# Fitting a minibinder to the helicase dbp4

The target is the ATP-binding domain of dbp4, an ATP-dependent RNA helicase from *Aspergillus niger*. The site is a mostly helical surface that mixes hydrophobic side chains with polar and charged ones.

Target sequence: ISHALKGRDILGAAKTGSGKTLAFLIPILENLYRKQWSEHDGLGALVLSPTRELAIQIFEVLRKVGRYHTFSAGLVIGGKSLREEQERLGRMNILVCTPGRMLQHLDQTSFFETHNLQMLVLDEADRILDMGFQKTVDAIIGHLPKERQTLLFSATQTKKVSDLARLSLQDPEYV

Starting binder, 68 residues: MDKTVIELLRERGLSAERYAEHDEEIRRAIAAIAIVMLRVKEGEPPLTLAEYSALVDEFEAEVRRALR

Computed backbone of the complex, before any changes:
Amino acid sequence: ISHALKGRDILGAAKTGSGKTLAFLIPILENLYRKQWSEHDGLGALVLSPTRELAIQIFEVLRKVGRYHTFSAGLVIGGKSLREEQERLGRMNILVCTPGRMLQHLDQTSFFETHNLQMLVLDEADRILDMGFQKTVDAIIGHLPKERQTLLFSATQTKKVSDLARLSLQDPEYV
Amino acid sequence: MDKTVIELLRERGLSAERYAEHDEEIRRAIAAIAIVMLRVKEGEPPLTLAEYSALVDEFEAEVRRALR
């Protein structure tokens, strides 16, 4: 067996500080670099975060280290016009987003394609669900390829989190 | 940590001194990027998240020793 990527889905505890960003940044980079992902391959990784503030924090790390990786990263959180976000979406390899605006693009931005998505990250899944985004997240997942790697991070393992894990993960590794 | 990771970062315009000036989160992200890129370039198999984290920690310690 050569160097084939072995991307199991993950159900893990929430991380804090720099451990949080590394917990999904490393898998994203591993996946996309090994596949020689280029700007022409489109969206490779999608990170869902419960709030605009947390999504901005994650995106700022990607932006600040942008000269050291080769991937285009974008932020989709609303608050700006839909058109401004649409103009940038077609070129992004990694998107950090909140659920509501992301679903809006999946439904309304016809050129926004997710057919090549390799990785979905659900960050702070318990908070996403507590904020009432269950149906939104279910709809987002319905737009995505079934053959993908999914990382689900949550501080608590509520029934809603367990239900989402059953819907979104295949044979997960519990971390 | 292999000296090659530091040399890769230098090729991207980063000195050990400039690396040390970033806050911890950015430093660790830079180290992680370099380590993943080097391992992929060299054809090394994937590591676990725990193993990558340990390599990032080793790199941080190595840079601190180099700067004194």
């Amino acid at each position: 067996i050569s160097h084939a990527l072995k991307g199991r889905d993950i159900l893990g505890a929430a991380k804090t500080g720099s451990g949080k960003t590394l917990a999904f940044l490393i898998p994203i980079l591993e996946n996309l670099y090994r596949k020689q992902w280029s700007e022409h391959d489109g969206l490779g990784a999608l990170v869902l975060s419960p709030t605009r503030e947390l999504a901005i924090q994650i995106f700022e790390v990607l932006r600040k280290v942008g000269r050291y990786h080769t991937f285009s990263a974008g932020l989709v959180i609303g608050g700006k016009s839909l058109r401004e976000e649409q103009e940038r979406l077609g070129r992004m390899n990694i998107l950090v987003c909140t659920p509501g605006r992301m679903l809006q693009h999946l439904d309304q931005t016809s050129f926004f394609e997710t057919h090549n998505l390799q990785m979905l990250v659900l960050d702070e899944a318990d908070r996403i669900l507590d904020m009432g985004f269950q149906k939104t997240v279910d709809a987002i997942i319905g737009h995505l390829p079934k053959e993908r790697q999914t990382l689900l991070f949550s501080a608590t393992q509520t029934k809603k989190v367990s239900d989402l894990a059953r819907l979104s993960l295949q044979d997960p590794e519990y971390v | 940590m292999d000296k090659t990771v530091i040399e890769l970062l230098r090729e991207r315009g980063l000195s050990a001194e400039r690396y040390a000036e970033h806050d911890e989160e950015i430093r660790r992200a830079i180290a992680a990027i370099a380590i993943v890129m080097l391992r992929v370039k060299e054809g090394e198999p994937p590591l676990t998240l725990a193993e990558y984290s340990a390599l990032v920690d080793e790199f941080e310690a190595e840079v601190r020793r180099a700067l004194r």

All structures and effects here come from computed models, not from measurement.

The binder's third helix lies across target Leu22, Ile26, Leu29, Tyr33 and Val65, while its fourth meets target Ile26, Pro27 and Glu30. Each round mutates the current lead, the best binder so far, and is judged against it. Residues belong to the binder unless marked as the target's.

## Round 1

Is predicted binding worse or better with phenylalanine in place of Ser53?

Better. Serine, on the fourth helix, has no lasting contact with the target, whereas phenylalanine rests against target Gly19 and Leu22. Glycine leaves room beside a helix, and the ring probably uses it to bury hydrophobic surface next to the leucine. The mutation is kept.

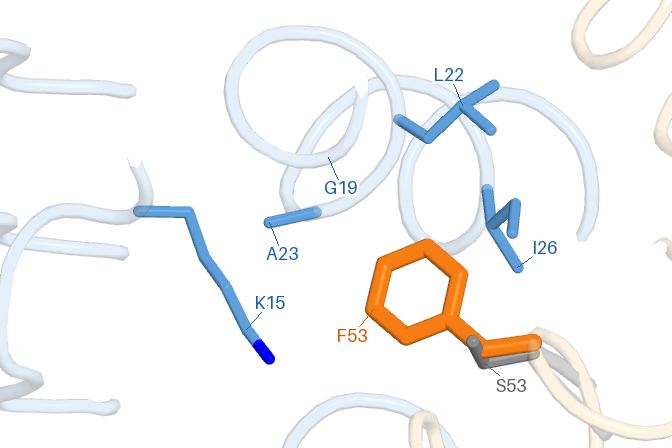
Phenylalanine (orange) in place of Ser53 (gray), with target residues including Gly19 and Leu22 in blue. In every panel, a dashed line is a polar contact in that particular model; the description keeps to bonds found in a majority of the models.

## Round 2

Does histidine in place of Met37 strengthen predicted binding?

Yes, it does. Both side chains sit on the third helix against target Tyr33. Elsewhere, Ile30 loses touch with target Val65, and Val36 with target Tyr33, so the contacts do not explain the gain. A compact, polar ring may suit the tyrosine better than a flexible chain. His37 joins the current lead.

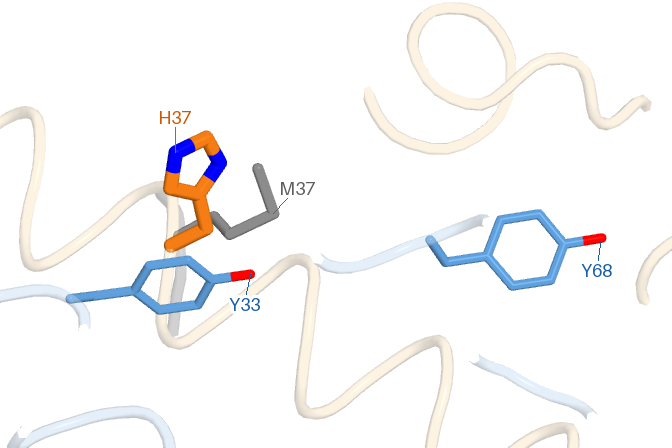
Histidine in place of Met37, with target Tyr33 and Tyr68.

## Round 3

Is the effect of lysine in place of Pro46 on predicted affinity positive, negative, or null?

Null. This loop proline touches target Leu5 and Arg34. Lysine keeps both, reaches target Glu30 and forms a hydrogen bond to the backbone of target Leu5. A looser loop, or a positive charge beside the arginine, may cancel those gains. Pro46 stays.

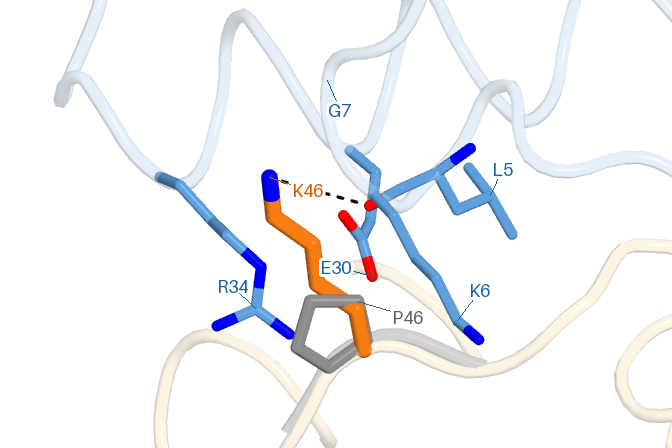
Lysine in place of Pro46, with target Leu5, Glu30 and Arg34.

## Round 4

Is modelled binding worse or better with proline in place of Leu47?

Far worse. Either loop residue only grazes target Leu5 and Glu30. Farther away, His37 loses its contact with target Tyr33 while Val36 regains one. Proline restricts the backbone, so it may reshape the loop and disturb the neighboring helix. The current lead keeps Leu47.

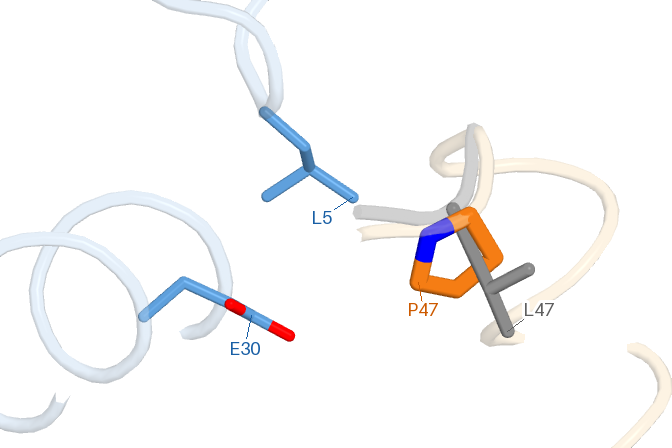
Proline in place of Leu47, with target Leu5 and Glu30.

## Round 5

Does aspartate in place of Glu44 strengthen predicted binding?

No, it stays about the same. This loop residue forms a hydrogen bond to target Arg34 through its backbone, and aspartate does likewise. Shortening the side chain while keeping its charge probably matters little to such a bond. Glu44 remains.

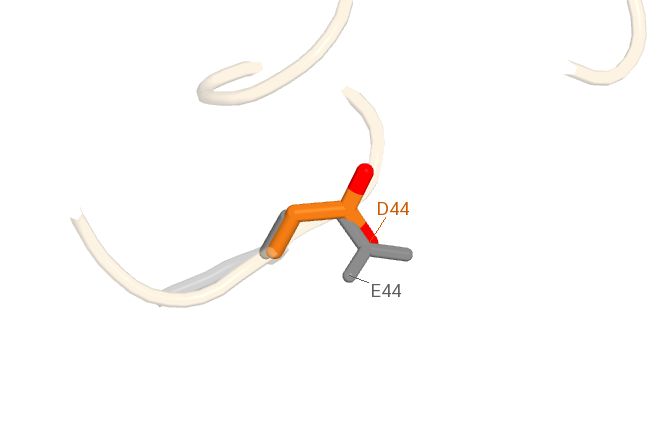
Aspartate in place of Glu44, with no target residue near enough to be shown.

## Round 6

Is the combined effect of serine in place of Leu14, arginine in place of Glu24 and valine in place of Ile33 on computed affinity positive, negative, or null?

Strongly negative. In its loop, Ser14 still meets target Tyr68 and adds a hydrogen bond to it. On the third helix, position 24 still only brushes target Ser18, and Val33 retains target Leu29, Val65, Tyr68 and His69.

Elsewhere, Ile30 replaces Ile26 against target Val65, and His37 leaves target Tyr33. Target Arg67 gains a hydrogen bond with the Gly13 backbone but also has the like charge of Arg18 nearby. Thinner hydrophobic packing and repulsion could both contribute, though no single mutation can be blamed. None is kept.

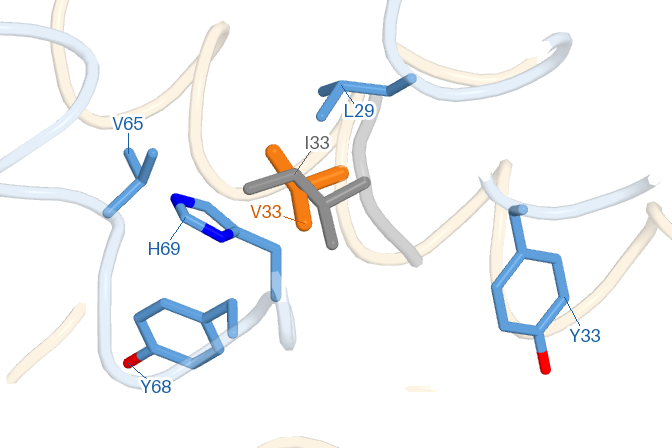
Valine in place of Ile33, with target Leu29, Val65, Tyr68 and His69.

## Round 7

Is predicted binding worse or better with lysine in place of Leu47?

Worse. Lysine, like leucine, hardly reaches target Leu5 and Glu30, and it forms no salt bridge with the glutamate. Val36 regains target Tyr33, which does not explain a loss. Since proline also did poorly, leucine may help support the binder's own loop. It stays.

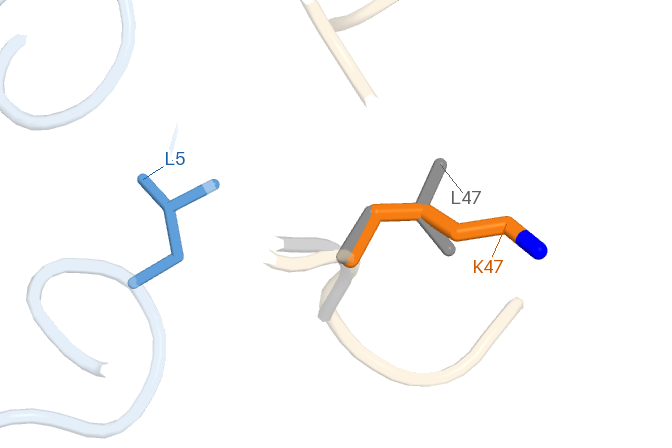
Lysine in place of Leu47, with target Leu5.

## Round 8

Do aspartate in place of Glu25, valine in place of Ala32 and leucine in place of Phe53 strengthen modelled binding?

No, it gets weaker. On the third helix, the shorter Asp25 keeps target Ser18 but loses target Val61. Val32 adds target Leu22 and Leu53 adds target Ile26, so each now touches both.

Meanwhile Ile26 parts from target Val65, Ile33 from target Leu29, and Leu49 from target Pro27. Lost reach at 25, added bulk at 32 or the missing ring at 53 could each be responsible. The current lead is unchanged.

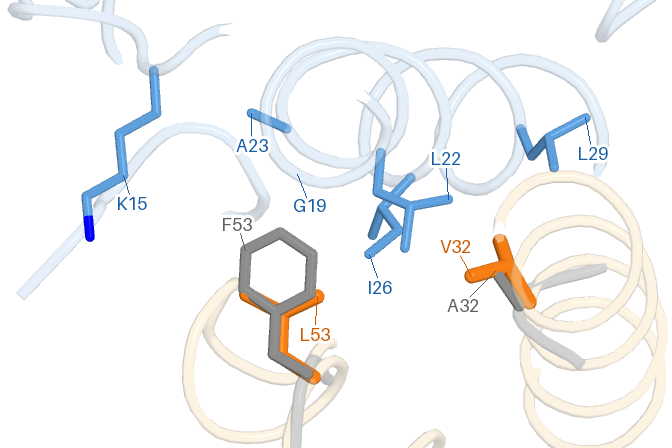
Leucine in place of Phe53 and valine in place of Ala32, with target Gly19, Leu22 and Ile26.

## Round 9

Is the effect of aspartate in place of Val40 on predicted affinity positive, negative, or null?

Negative. Both residues lie against target Tyr33 and Arg34 from the third helix, and the variant adds a hydrogen bond between Glu24 and target Ser18. Aspartate makes no salt bridge with the arginine, so it probably pays for shedding water where valine offered a nonpolar surface. Val40 is retained.

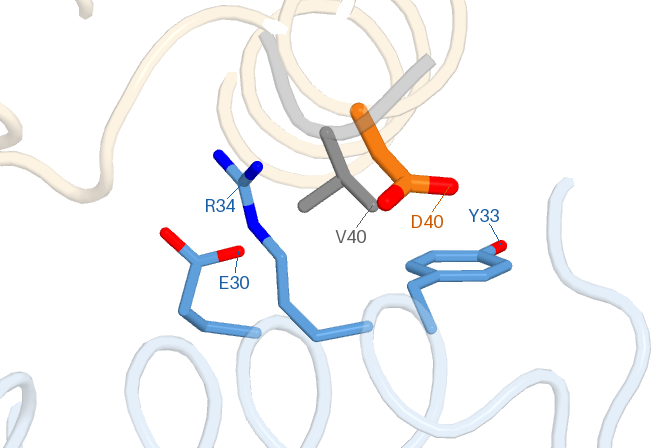
Aspartate in place of Val40, with target Glu30, Tyr33 and Arg34.

## Round 10

Is computed binding worse or better with leucine in place of Ala32?

Worse. Alanine touches target Ile26, and leucine extends to target Leu25 as well. However, Ile33 loses target Leu29 and Leu49 loses target Pro27, as in the variant carrying Val32. A larger side chain here appears to prop the surfaces apart. Ala32 stays.

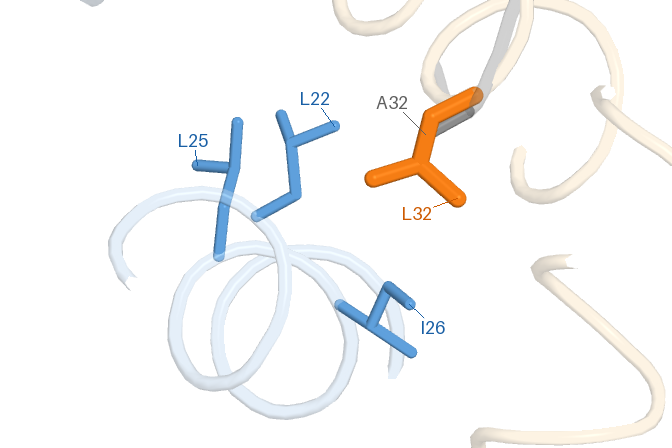
Leucine in place of Ala32, with target Leu22, Leu25 and Ile26.

## Round 11

Does serine in place of Thr48 strengthen predicted binding?

No, it remains much the same. The loop threonine skims target Ile1 and Leu5, while serine settles against target Ile1 and Ser2. Both are small and carry a hydroxyl, and the methyl group that distinguishes them seems unimportant at this edge of the site. Thr48 remains.

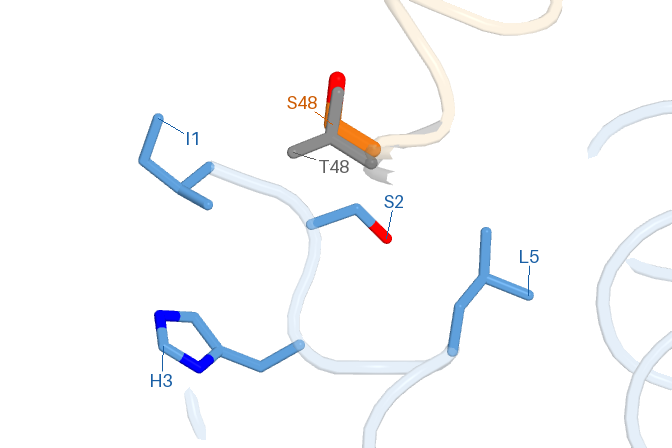
Serine in place of Thr48, with target Ile1, Ser2 and Leu5.

## Round 12

Is the joint effect of tyrosine in place of Glu25, asparagine in place of Pro46 and asparagine in place of Thr48 on expected affinity positive, negative, or null?

Strongly negative. In the current lead, Glu25 meets target Ser18 and Val61, Pro46 meets target Leu5 and Arg34, and Thr48 is marginal. The variant cannot be placed reliably on the target, so its contacts offer no explanation. Crowding at 25 and a slacker loop are only possibilities. All three mutations are dropped.

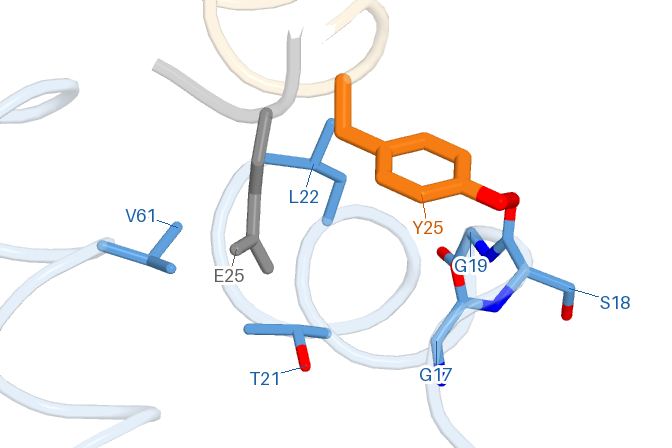
Tyrosine in place of Glu25, with target Ser18, Thr21 and Val61.

## Round 13

Is predicted binding worse or better with threonine in place of Glu25?

Far worse. Threonine keeps target Ser18 but falls short of target Val61, and neighboring Ile26 loses target Val65. The same losses accompanied Asp25, which suggests that glutamate's length matters. Threonine's branched side chain is also less suited to a helix. Glu25 stays.

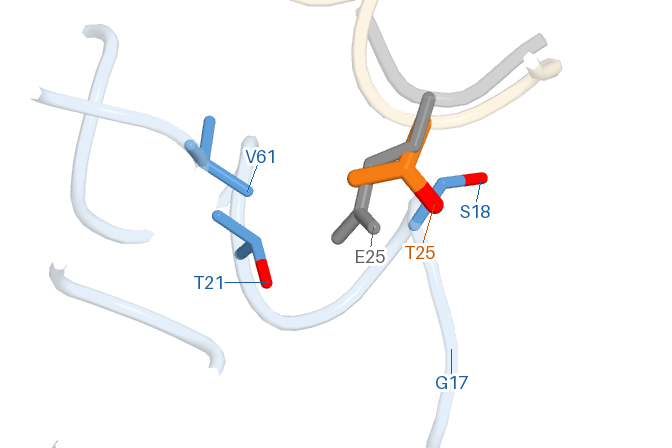
Threonine in place of Glu25, with target Ser18, Thr21 and Val61.

## Round 14

Does phenylalanine in place of His37 strengthen modelled binding?

No, it gets weaker. Phenylalanine keeps target Tyr33 and adds target His69 and Phe71. Ile30 regains target Val65, and Arg12 forms a hydrogen bond to the backbone of target Tyr68, but Arg18 approaches the like charge of target Arg67.

The added contacts do not account for the loss, though that repulsion might. With methionine and phenylalanine both ranking below it, histidine may be favored for its polarity, and it is kept.

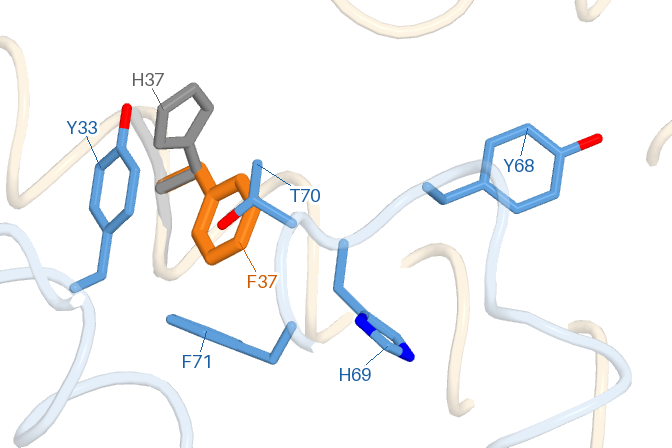
Phenylalanine in place of His37, with target Tyr33, His69 and Phe71.

## Round 15

Is the effect of tyrosine in place of Ile26, valine in place of Arg28 and tyrosine in place of Val36 on predicted affinity positive, negative, or null?

Strongly negative. All three sit on the third helix. In the current lead, Ile26 covers target Val61, Lys64 and Val65, and Val36 meets target Leu29 and Glu30. Arg28 touches target Leu22 and forms a hydrogen bond to target Ser18.

The variant has no dependable bound arrangement, so the cause is uncertain. Large rings may simply not fit this close-packed face. The current lead stands.

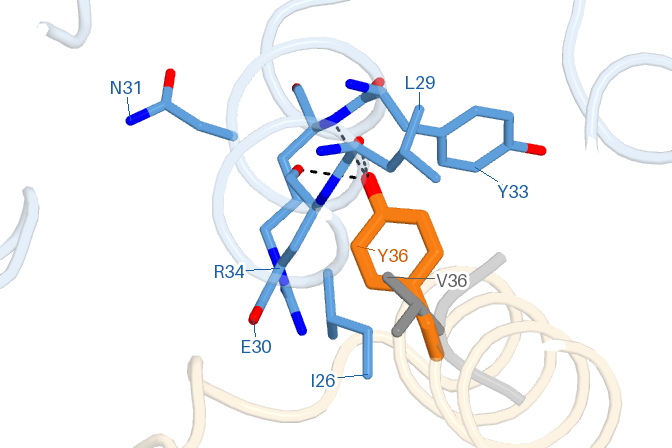
Tyrosine in place of Val36, with target Leu29, Glu30 and Tyr33.

## Round 16

Is computed binding worse or better with alanine in place of Val5, glutamate in place of Leu38 and isoleucine in place of Val56?

Better. Position 5 on the first helix and position 38 on the third make no consistent target contact before or after. On the fourth helix, the longer Ile56 just reaches target Leu22 and Ile26.

Elsewhere, Ile30 regains target Val65 and Leu49 adds target Ile1. The helices may settle into a better fit, but the credit cannot be divided among the mutations. All three are carried forward.

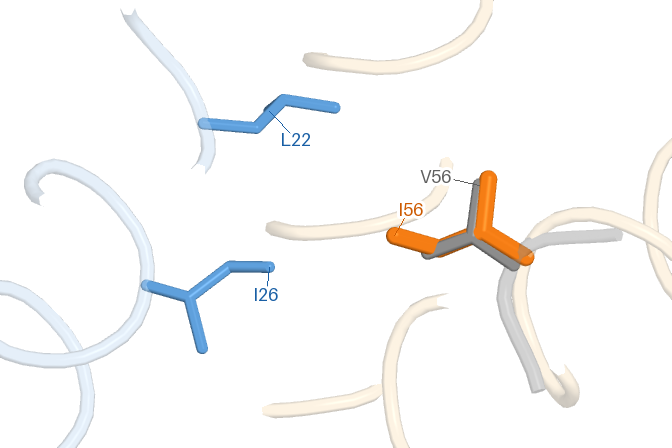
Isoleucine in place of Val56, with target Leu22 and Ile26.

## Round 17

Do glutamate in place of Arg12, leucine in place of Ile33 and phenylalanine in place of Leu49 strengthen predicted binding?

No, it gets weaker. On the first helix, Glu12 still leans on target Tyr68. Leu33 keeps target Leu29, Val65 and Tyr68 but loses target His69. On the fourth helix, Phe49 trades target Ile1 and Ile26 for target Ser2, Ala4 and Leu5.

Shifting contact toward the rim may be a poor exchange, though the charge reversal or the new shape at 33 could also matter. None is kept.

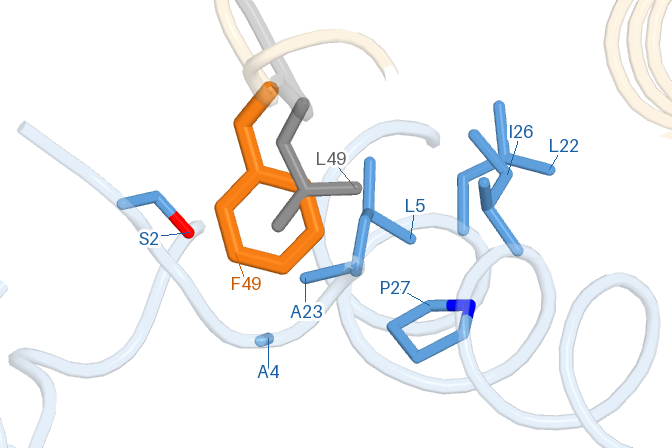
Phenylalanine in place of Leu49, with target Ser2, Ala4, Leu5 and Ile26.

## What this target wants

The best design is the lead from round 16, which is predicted to bind far better than the start. It differs by Ala5, His37, Glu38, Phe53 and Ile56.

Final sequence: MDKTAIELLRERGLSAERYAEHDEEIRRAIAAIAIVHERVKEGEPPLTLAEYFALIDEFEAEVRRALR

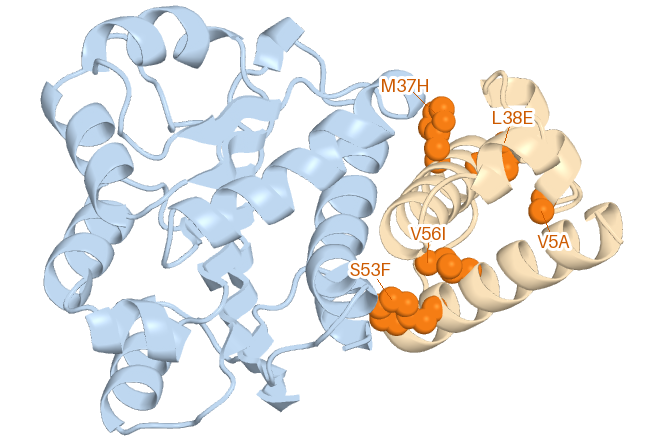
The final complex, with the target pale blue, the binder pale orange and side chains that differ from the start as orange spheres.

The predictions favor a largely hydrophobic face on the third and fourth helices. Ile26, Ile30, Ile33 and Val36 cover the patch around target Leu29, Val65 and Tyr68. Leu49 and Tyr52 flank target Ile26, and Tyr52 also forms a hydrogen bond to target Glu30. None of these was mutated alone, so their individual needs are less certain.

Single mutations give clearer preferences: a large hydrophobic ring at 53, histidine at 37, the long glutamate at 25, a small alanine at 32 and a nonpolar valine at 40. The connecting loop tolerates Asp44, Lys46 or Ser48 without benefit, but does better with leucine at 47 than with proline or lysine.

The models argue against shortening position 25, enlarging 32 or placing an acid at 40. They also caution against adding contacts for their own sake, since a side chain that touches more of the target can still lower predicted affinity.